# A nanobody against an archaeal DUF424 family protein

A phenylalanine stood out on one strand of the target, a DUF424 family protein from Archaea. In the starting model, the second and third binding loops of a nanobody, CDR2 and CDR3, converged on its ring. All structures and changes in binding described here came from computation, not from experiment.

Target sequence: MISVQFHENVVSLCDSELIGKTFEEGKHFLVVSEIFYRGEEMNKKKVIEVLKNAISINLVGKKTIAIALEEGFIQKKDIIHIQGVPHVQIYAF

Starting nanobody sequence: QVQLQESGGGSVQAGGSLKLSCAASGRTFSYLSVGWFRQAPGQDREFVATITGDGYTKYADSVKGRFTISRDNAKNTGYLQMNSLKPEDTAVYYCAASWGNDSEDPEDYQYWGQGTQVTVSS

This is the structural model for those sequences.
Amino acid sequence: MISVQFHENVVSLCDSELIGKTFEEGKHFLVVSEIFYRGEEMNKKKVIEVLKNAISINLVGKKTIAIALEEGFIQKKDIIHIQGVPHVQIYAF
Amino acid sequence: QVQLQESGGGSVQAGGSLKLSCAASGRTFSYLSVGWFRQAPGQDREFVATITGDGYTKYADSVKGRFTISRDNAKNTGYLQMNSLKPEDTAVYYCAASWGNDSEDPEDYQYWGQGTQVTVSS
């Protein structure tokens, strides 16, 4: 499942099984913080609706990012990988 | 939007201590990672330390054991305790914040303070 949390300026979407883990590679590290990422568990249909309405997004994990790619919300160039975990950040403030 | 303001800089003799503060505006501080960077004249900004909203920390090798990063989410404030200061620690210190998880690369941080000078004399 995918955990979705709404912040005032950003929506975070994360593969739920990654929450609480830390990944490090080179200059990048990804702490999948409970405070930032844990929220409502959503299926693919609901995730697509959230992404349609999102302006600023923070995505973590293969399941989450596969949905966003397939539905055209992100491009491959937006993705970085940290120990094989894909991560996307797009902010429009 | 988030605005950051550093304080606590100044001059100190080698071996001394300083504590920097980073005051944040807005309701979202606990969701942000807070980083400290520093820049000496003629150099690029250098990663010093970072702390997530959950309290996970990472330090540059050059400051491990001497510097401690912390935060008080109720006060919307981050801190950098700097002990055993050396002349090479002389720099402008910047507080930064990120929605995402951190890196040592300053380009990955969305919000920045104006900087506070730290000068360490021999």

Residues are numbered sequentially along each chain, without an antibody numbering scheme. Each candidate was built from the best design so far, the current lead, and compared with it.

At the outset, the binder's W99 lay among the target's H7, V10, F36, Y91 and F93. Further along, CDR3 made backbone hydrogen bonds with the target's F29, the ring just mentioned, and K27. The binder's R27 and K58 formed salt bridges with the target's E8 and E24, respectively.

## CDR3 and its flanks

The first candidate carried D102->Y in CDR3. The binder's aspartate had rested against the target's F29 and shared a backbone hydrogen bond with it. The substitution rendered the binder neither more nor less potent in the prediction, and was not kept. The tyrosine reached the target's F29 and V31, but the backbone bond disappeared, as did the contact of the binder's T50 with F29. Gains and losses may have cancelled.

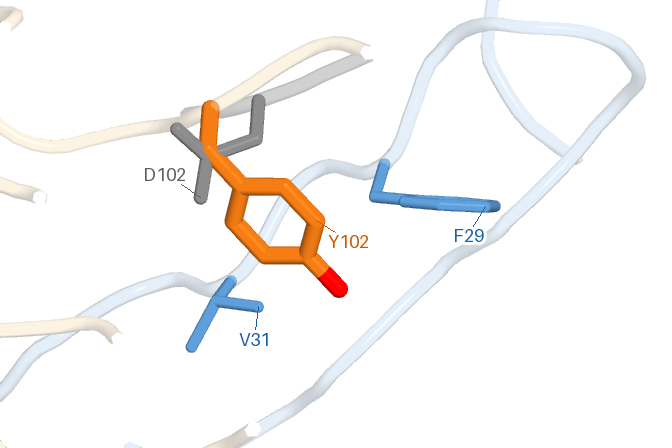
D102->Y beside the target's F29 and V31, with the old side chain in gray, the new one in orange and target residues in blue. Here and below, any dashes link polar atoms that lie close in one sampled model; a bond that most other predictions lack is treated as absent in the text.

G100->S altered a CDR3 glycine that only grazed the target's N58 and Y91. Bearing this substitution, the binder was predicted to bind less strongly, so the glycine stayed. The serine merely brushed N58, while the binder's Y111 settled against the target's F93. These contacts did not explain the loss; the loop may have needed the compactness or backbone freedom of glycine.

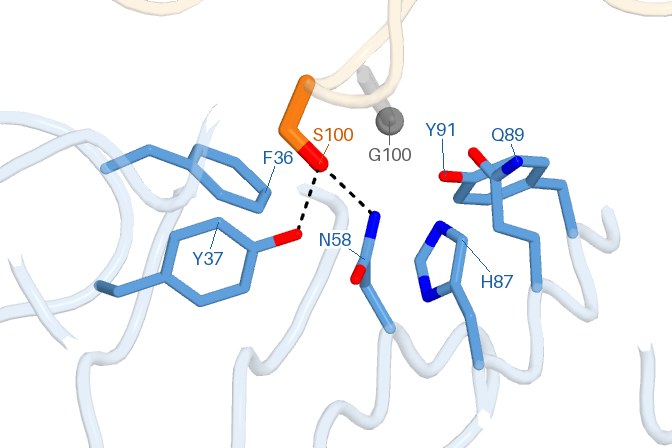
G100->S with the target's F36, Y37, N58, H87, Q89 and Y91.

S98->N changed a CDR3 serine that had no lasting contact with the target. The result: no change in predicted binding, and no new lead. The asparagine skimmed the target's Q89 and Y91, and the binder's N101 gained a hydrogen bond to the target's H87. These additions apparently counted for little, as often happens when polar groups give up bonds to water to pair with each other.

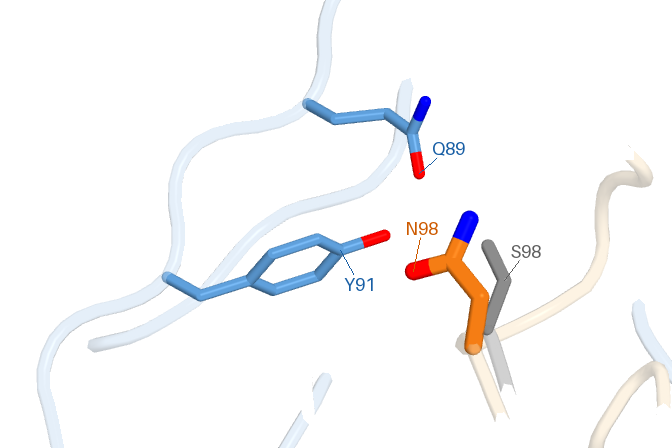
S98->N near the target's Q89 and Y91.

D102->S returned to the aspartate that lay against the target's F29 and bonded to its backbone. It rendered the binder more potent in the prediction, and this candidate became the current lead. The serine still touched F29, though without the backbone bond in this model. Its neighbors gained hydrogen bonds, N101 to the target's H87 and S103 to the backbone of the target's K27. Since tyrosine had also removed the charge without benefit, the small size of serine probably helped the loop settle.

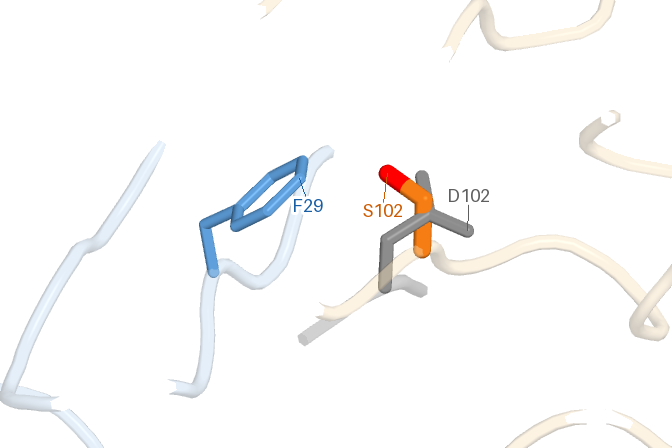
D102->S beside the target's F29.

Y111->N replaced a tyrosine at the end of CDR3 that lightly touched the target's F93. With this substitution, the binder was expected to bind less strongly, and it was discarded. The asparagine found no consistent partner. Even a glancing aromatic contact may have been useful, or the ring may have supported the binder's own loop.

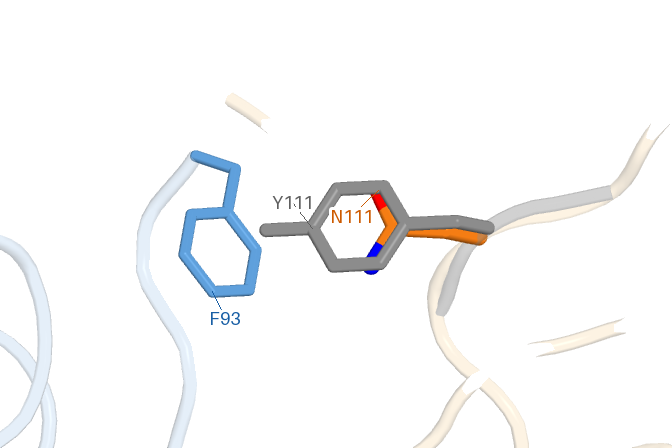
Y111->N near the target's F93.

## CDR2 and CDR3 along the strand from K27 to V31

Y56->F removed a hydroxyl from CDR2. In the current lead, this tyrosine covered the target's T22, F29 and V31 and hydrogen-bonded to its E24. The outcome: no change in computed binding, so the tyrosine remained for the time being. Phenylalanine kept T22 and V31 but lost the F29 contact and the hydrogen bond, suggesting that the hydroxyl contributed little overall.

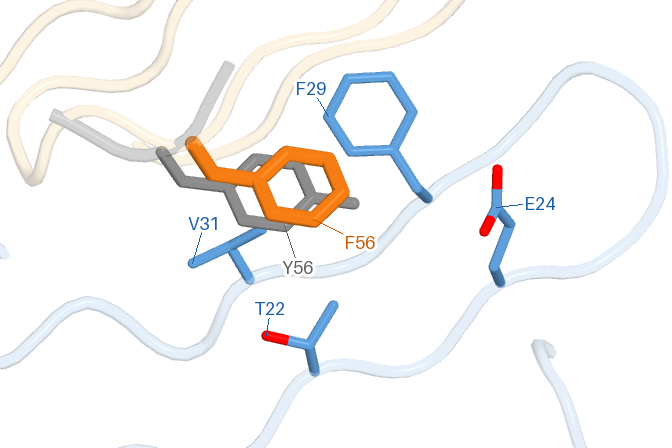
Y56->F among the target's T22, E24, F29 and V31.

E104->G removed a CDR3 side chain that leaned on the target's K27, at a position whose backbone also bonded to that lysine's backbone. The substitution rendered the binder more potent by prediction, and joined S102 in the current lead. Glycine preserved the backbone bond, and the binder's framework residue F47 met the target's F29 as T50 drew away. The glutamate had formed no salt bridge with K27, so the useful interaction was probably the backbone one, which a flexible glycine might make more easily.

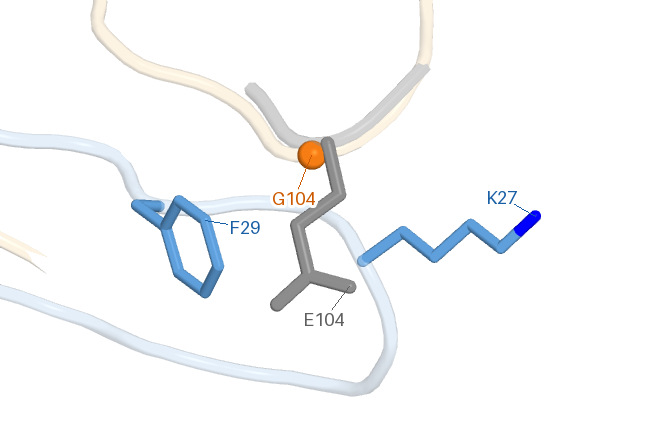
E104->G with the target's K27 and F29.

T52->I exchanged a CDR2 threonine that sat against the target's V31. Bearing this substitution, the binder had weaker predicted binding, and the lead was unchanged. Isoleucine kept the V31 contact and the binder's T50 regained F29, but the binder's D54 lost its hydrogen bond to the target's S33. In this setting, the larger side chain may have disturbed its polar neighbor more than it improved the packing.

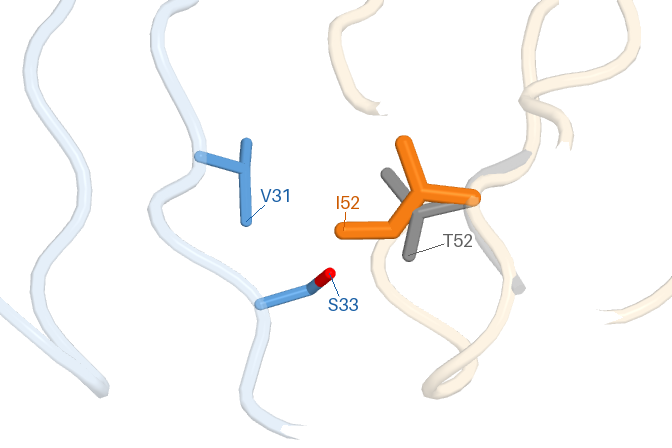
T52->I near the target's V31 and S33.

S103->Y altered the CDR3 serine that hydrogen-bonded to the backbone of the target's K27. The prediction: a far worse binder, which was set aside. The tyrosine only grazed the target's F29. Although the binder's N101 gained contact with the target's L30, G104 lost its backbone bond to K27 and the binder's D108 lost its hydrogen bond to the target's H28. The ring probably did not fit where the loop ran close to the strand.

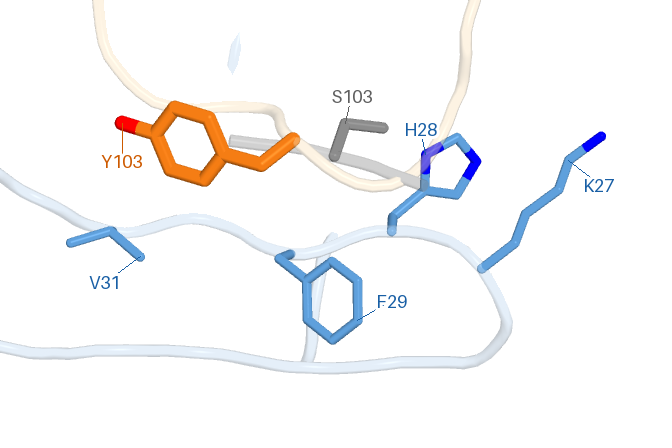
S103->Y with the target's K27, H28, F29 and V31.

T50->R replaced a CDR2 threonine then in faint contact with the target's F29. It rendered the binder far less potent in the calculation and was dropped. Arginine lay against F29, and the binder's N101 gained contact with the target's L30 and a bond to the backbone of V31. However, the binder's S103 and D108 lost their hydrogen bonds to the target's K27 and H28. A long, charged side chain beside F29 may have pushed CDR3 out of position.

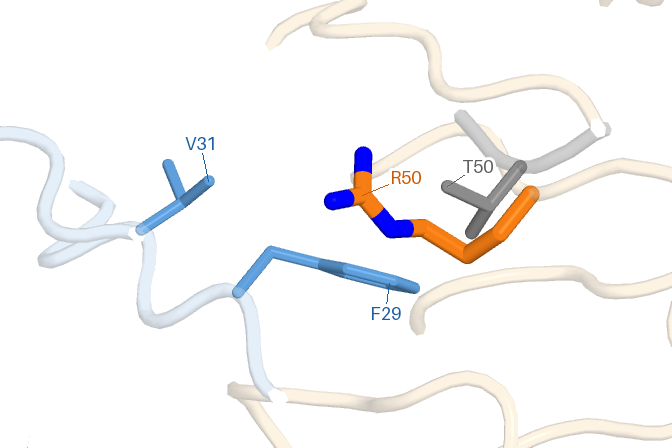
T50->R beside the target's F29 and V31.

D54->F/G104->T/D108->N changed both loops. The binder's D54 had touched the target's S33 and I35 and hydrogen-bonded to S33 and the E34 backbone. G104 had bonded to the target's K27 backbone, and D108 to its H28. Bearing these substitutions, the binder was predicted to bind far less strongly, and none was kept. The complex could not be modelled reliably, so no new contacts could be read and no single substitution blamed.

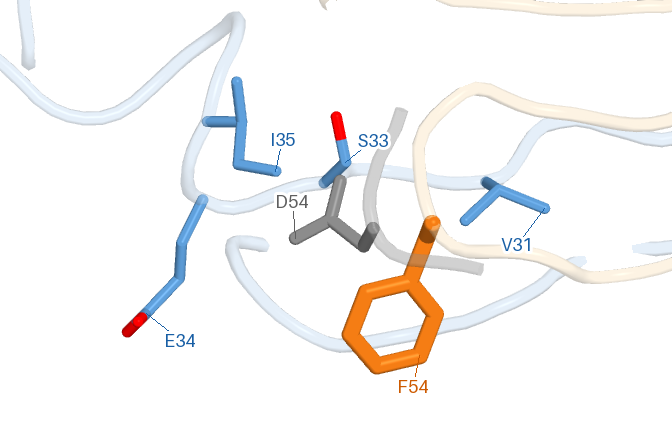
D54->F, one of this candidate's substitutions, with the target's V31, S33, E34 and I35.

Y111->V revisited the binder's tyrosine, which by then rested firmly against the target's F93. The computed result: a worse binder, so the tyrosine stayed. Valine made no sustained contact. The binder's Q110 also lost F93 and S103 lost its bond to the target's K27, although T50 regained F29. With both polar asparagine and nonpolar valine falling short, the reach of the aromatic ring seemed to be what mattered.

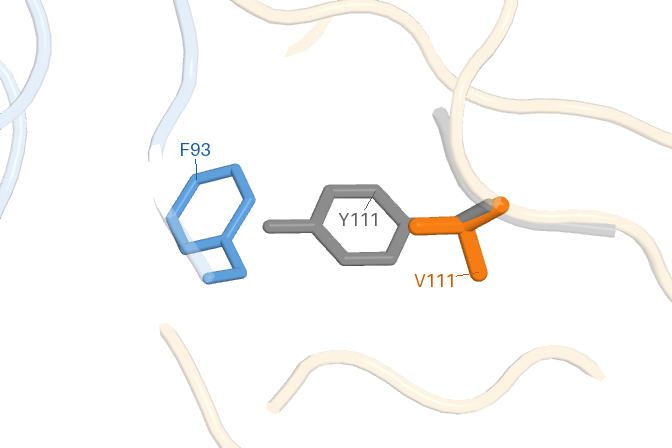
Y111->V near the target's F93.

T52->I/Y56->F/D105->Y combined substitutions in both loops. The binder's T52 had touched the target's V31, and Y56 had covered T22 and V31 while bonding to E24. D105 had only brushed the target's K27 and H28. Together, the substitutions rendered the binder more potent in the prediction, and all three entered the current lead.

Y105 now lay against K27 and H28, I52 kept V31, and F56 spanned T22, F29 and V31. The binder's T50 regained F29, and N101 gained the target's L30 and a bond to the V31 backbone. The binder's D54 gave up its hydrogen bonds and its I35 contact. Alone, T52->I had been unfavorable and Y56->F neutral, which made Y105 a plausible source of the gain. It was never tested singly, however, and the three may have cooperated.

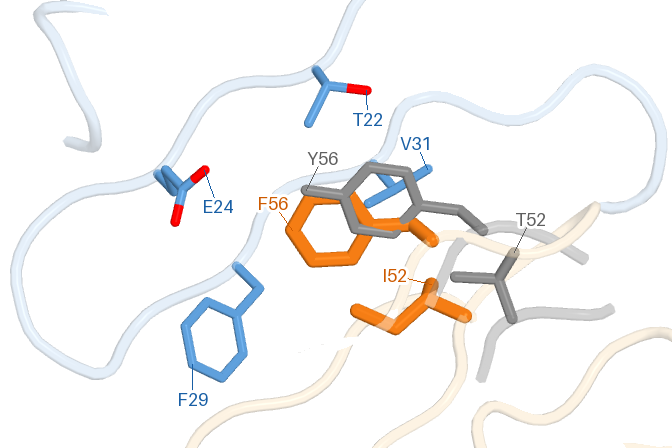
Y56->F and T52->I with the target's T22, E24, F29 and V31.

F56->I/K58->R/N101->S came next. The binder's F56 had covered the target's T22, F29 and V31, while K58 touched F29 and formed a salt bridge with E24. N101 had touched the target's L30 and bonded to Y37 and the V31 backbone. Bearing this set, the binder was expected to bind far less strongly, and the lead stood. Isoleucine reached only V31, whereas arginine preserved the salt bridge and the F29 contact. Serine kept L30 but redirected its hydrogen bonds to the target's H87 and Q89. Lost ring coverage or the rerouted bonds could have been responsible; the candidate did not separate them.

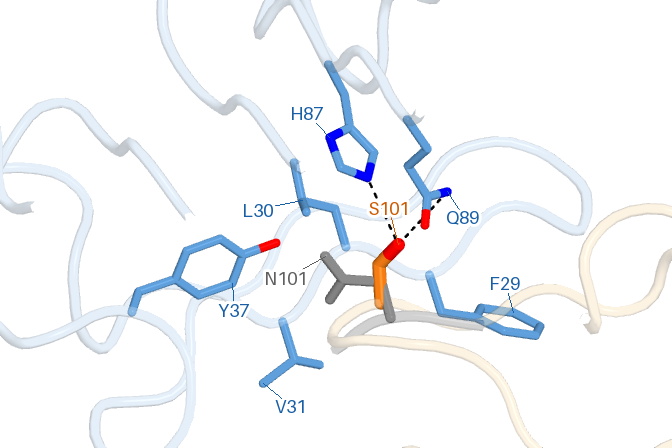
N101->S, one of this candidate's substitutions, among the target's F29, L30, V31, Y37, H87 and Q89.

## CDR3 beside H28 and F36

S103->Q lengthened the CDR3 serine, which in the current lead nestled against the target's H28. The modelled outcome: a far worse binder, not carried forward. Glutamine lay against the target's F29 instead, and the binder's N101 gained contact with V31. Both flanking residues, S102 and G104, lost their backbone bonds to the target's F29 and K27. As with tyrosine, extra bulk appeared to pry the loop from the strand.

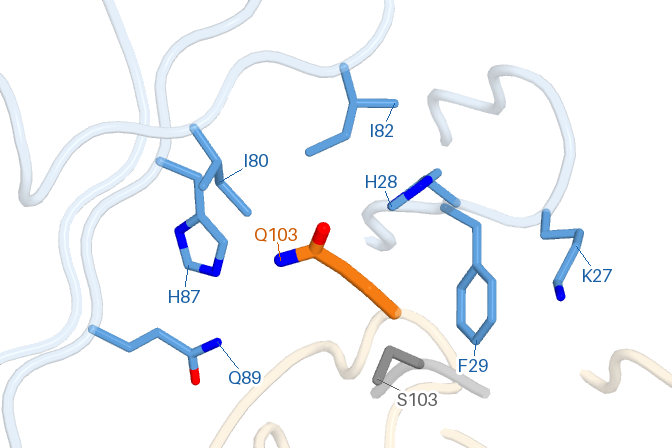
S103->Q with the target's K27, H28, F29, H87 and Q89.

S103->D placed a short acid at the same position beside the target's H28. It rendered the binder far less potent by prediction and was rejected. Aspartate hydrogen-bonded to H28 and touched both H28 and F29. The binder's N101 gained a bond to the F29 backbone but lost the one to the target's Y37, and S102 lost its own bond to F29. Every replacement at 103 was larger than serine and cost a neighboring backbone bond, which pointed to limited room.

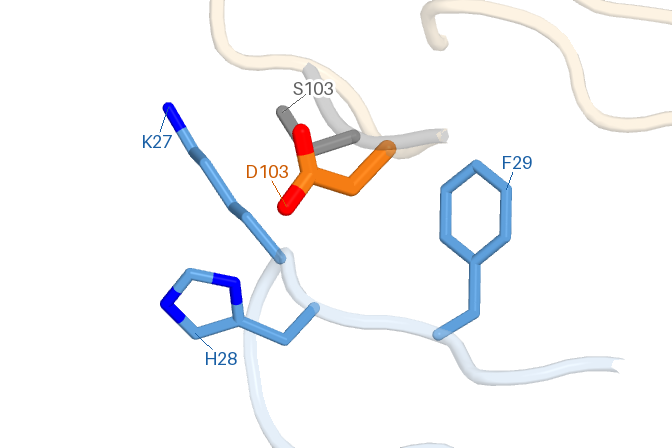
S103->D beside the target's K27, H28 and F29.

G100->Q added a side chain to the CDR3 glycine, then just grazing the target's F36. Bearing this substitution, the binder showed far weaker predicted binding, and glycine was retained. Glutamine hydrogen-bonded to the target's S33 and pressed against F36 and Y37, so the contacts alone did not account for the loss. Together with the serine result, it suggested that a side chain here crowded or strained the loop next to W99.

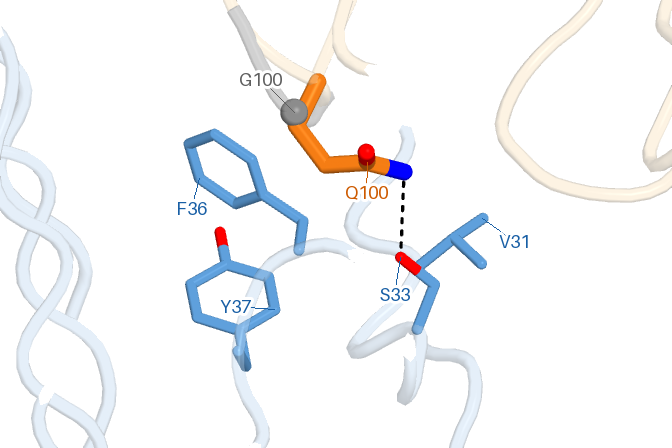
G100->Q with the target's V31, S33, F36 and Y37.

## Aromatic side chains of CDR2 and CDR1

F56->G removed the CDR2 ring that spanned the target's T22, F29 and V31. The prediction: a far worse binder, leaving the lead as it was. Glycine maintained no contact with the target. Since tyrosine and phenylalanine had performed alike, the ring's cover over this largely nonpolar patch was probably the main contribution of the position.

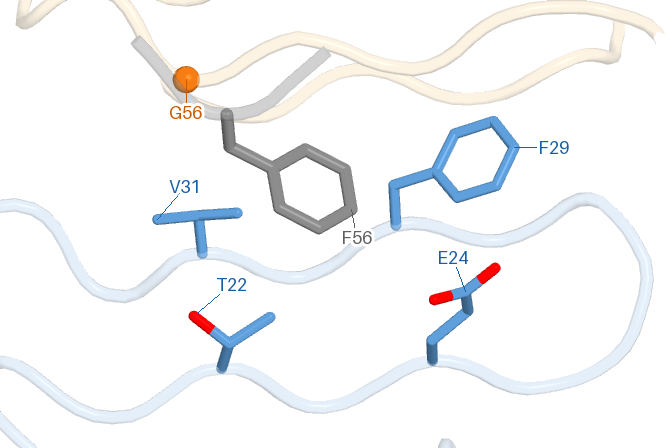
F56->G with the target's T22, E24, F29 and V31.

Y31->L replaced a CDR1 tyrosine that rested on the target's H7 and I35. The substitution rendered the binder less potent in the calculation and was not adopted. Leucine kept both contacts and added the target's F36, but the binder's W99 lost its contact with H7 and its backbone hydrogen bond to the target's N58. The tyrosine may therefore have helped to seat the tryptophan.

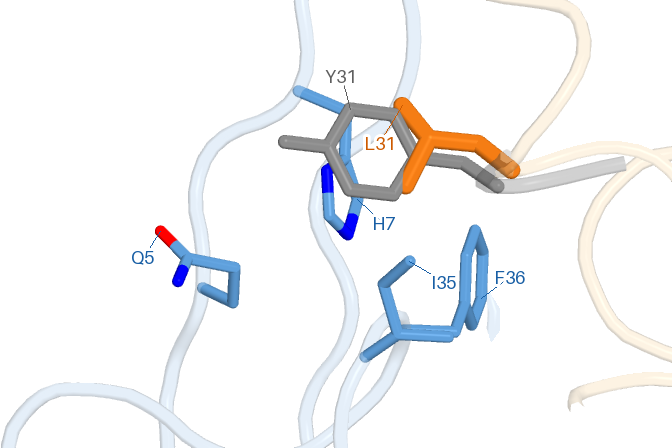
Y31->L among the target's Q5, H7, I35 and F36.

## The resulting complex

The best design overall carried T52->I/Y56->F/D102->S/E104->G/D105->Y. It was predicted to bind far more strongly than the starting nanobody, and its interface was modelled with confidence.

Final nanobody sequence: QVQLQESGGGSVQAGGSLKLSCAASGRTFSYLSVGWFRQAPGQDREFVATIIGDGFTKYADSVKGRFTISRDNAKNTGYLQMNSLKPEDTAVYYCAASWGNSSGYPEDYQYWGQGTQVTVSS

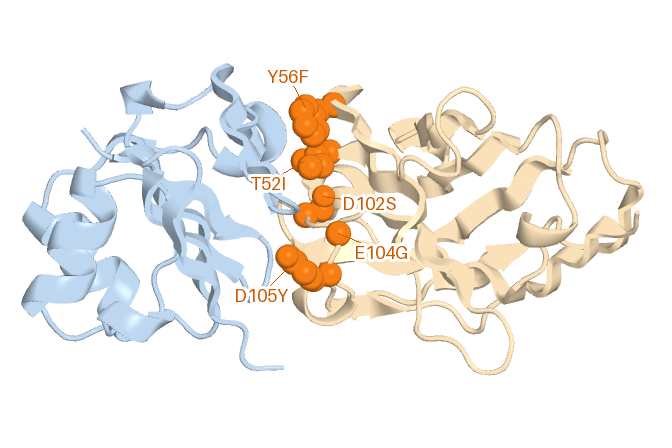
The whole final complex, with the target in pale blue, the binder in pale orange and the side chains that differ from the start as orange spheres.

## What this target wants from a binder

The predictions favored a CDR3 that lay close along the target's strand. In the best design, the binder's S102 and G104 made backbone bonds with the target's F29 and K27, S103 fitted against H28, and N101 bonded to Y37 and the V31 backbone. Small, uncharged residues suited positions 102 to 104, and glycine suited position 100.

Around that stretch, the predictions favored aromatic rings: the binder's F56 over the target's T22, F29 and V31, Y31 against H7 and I35, and Y111 near F93. The binder's Y105, against K27 and H28, and I52, against V31, were supported only as part of a combination. The binder's W99, among the target's H7, V10, F36, Y91 and F93, and the salt bridge from K58 to the target's E24 persisted from the start, though neither was tested alone.

The predictions disfavored a side chain at binder position 100, residues larger than serine at 103, arginine at 50, and loss of the ring at 31, 56 or 111. New contacts seldom made up for disturbing the fit of CDR3 against the target.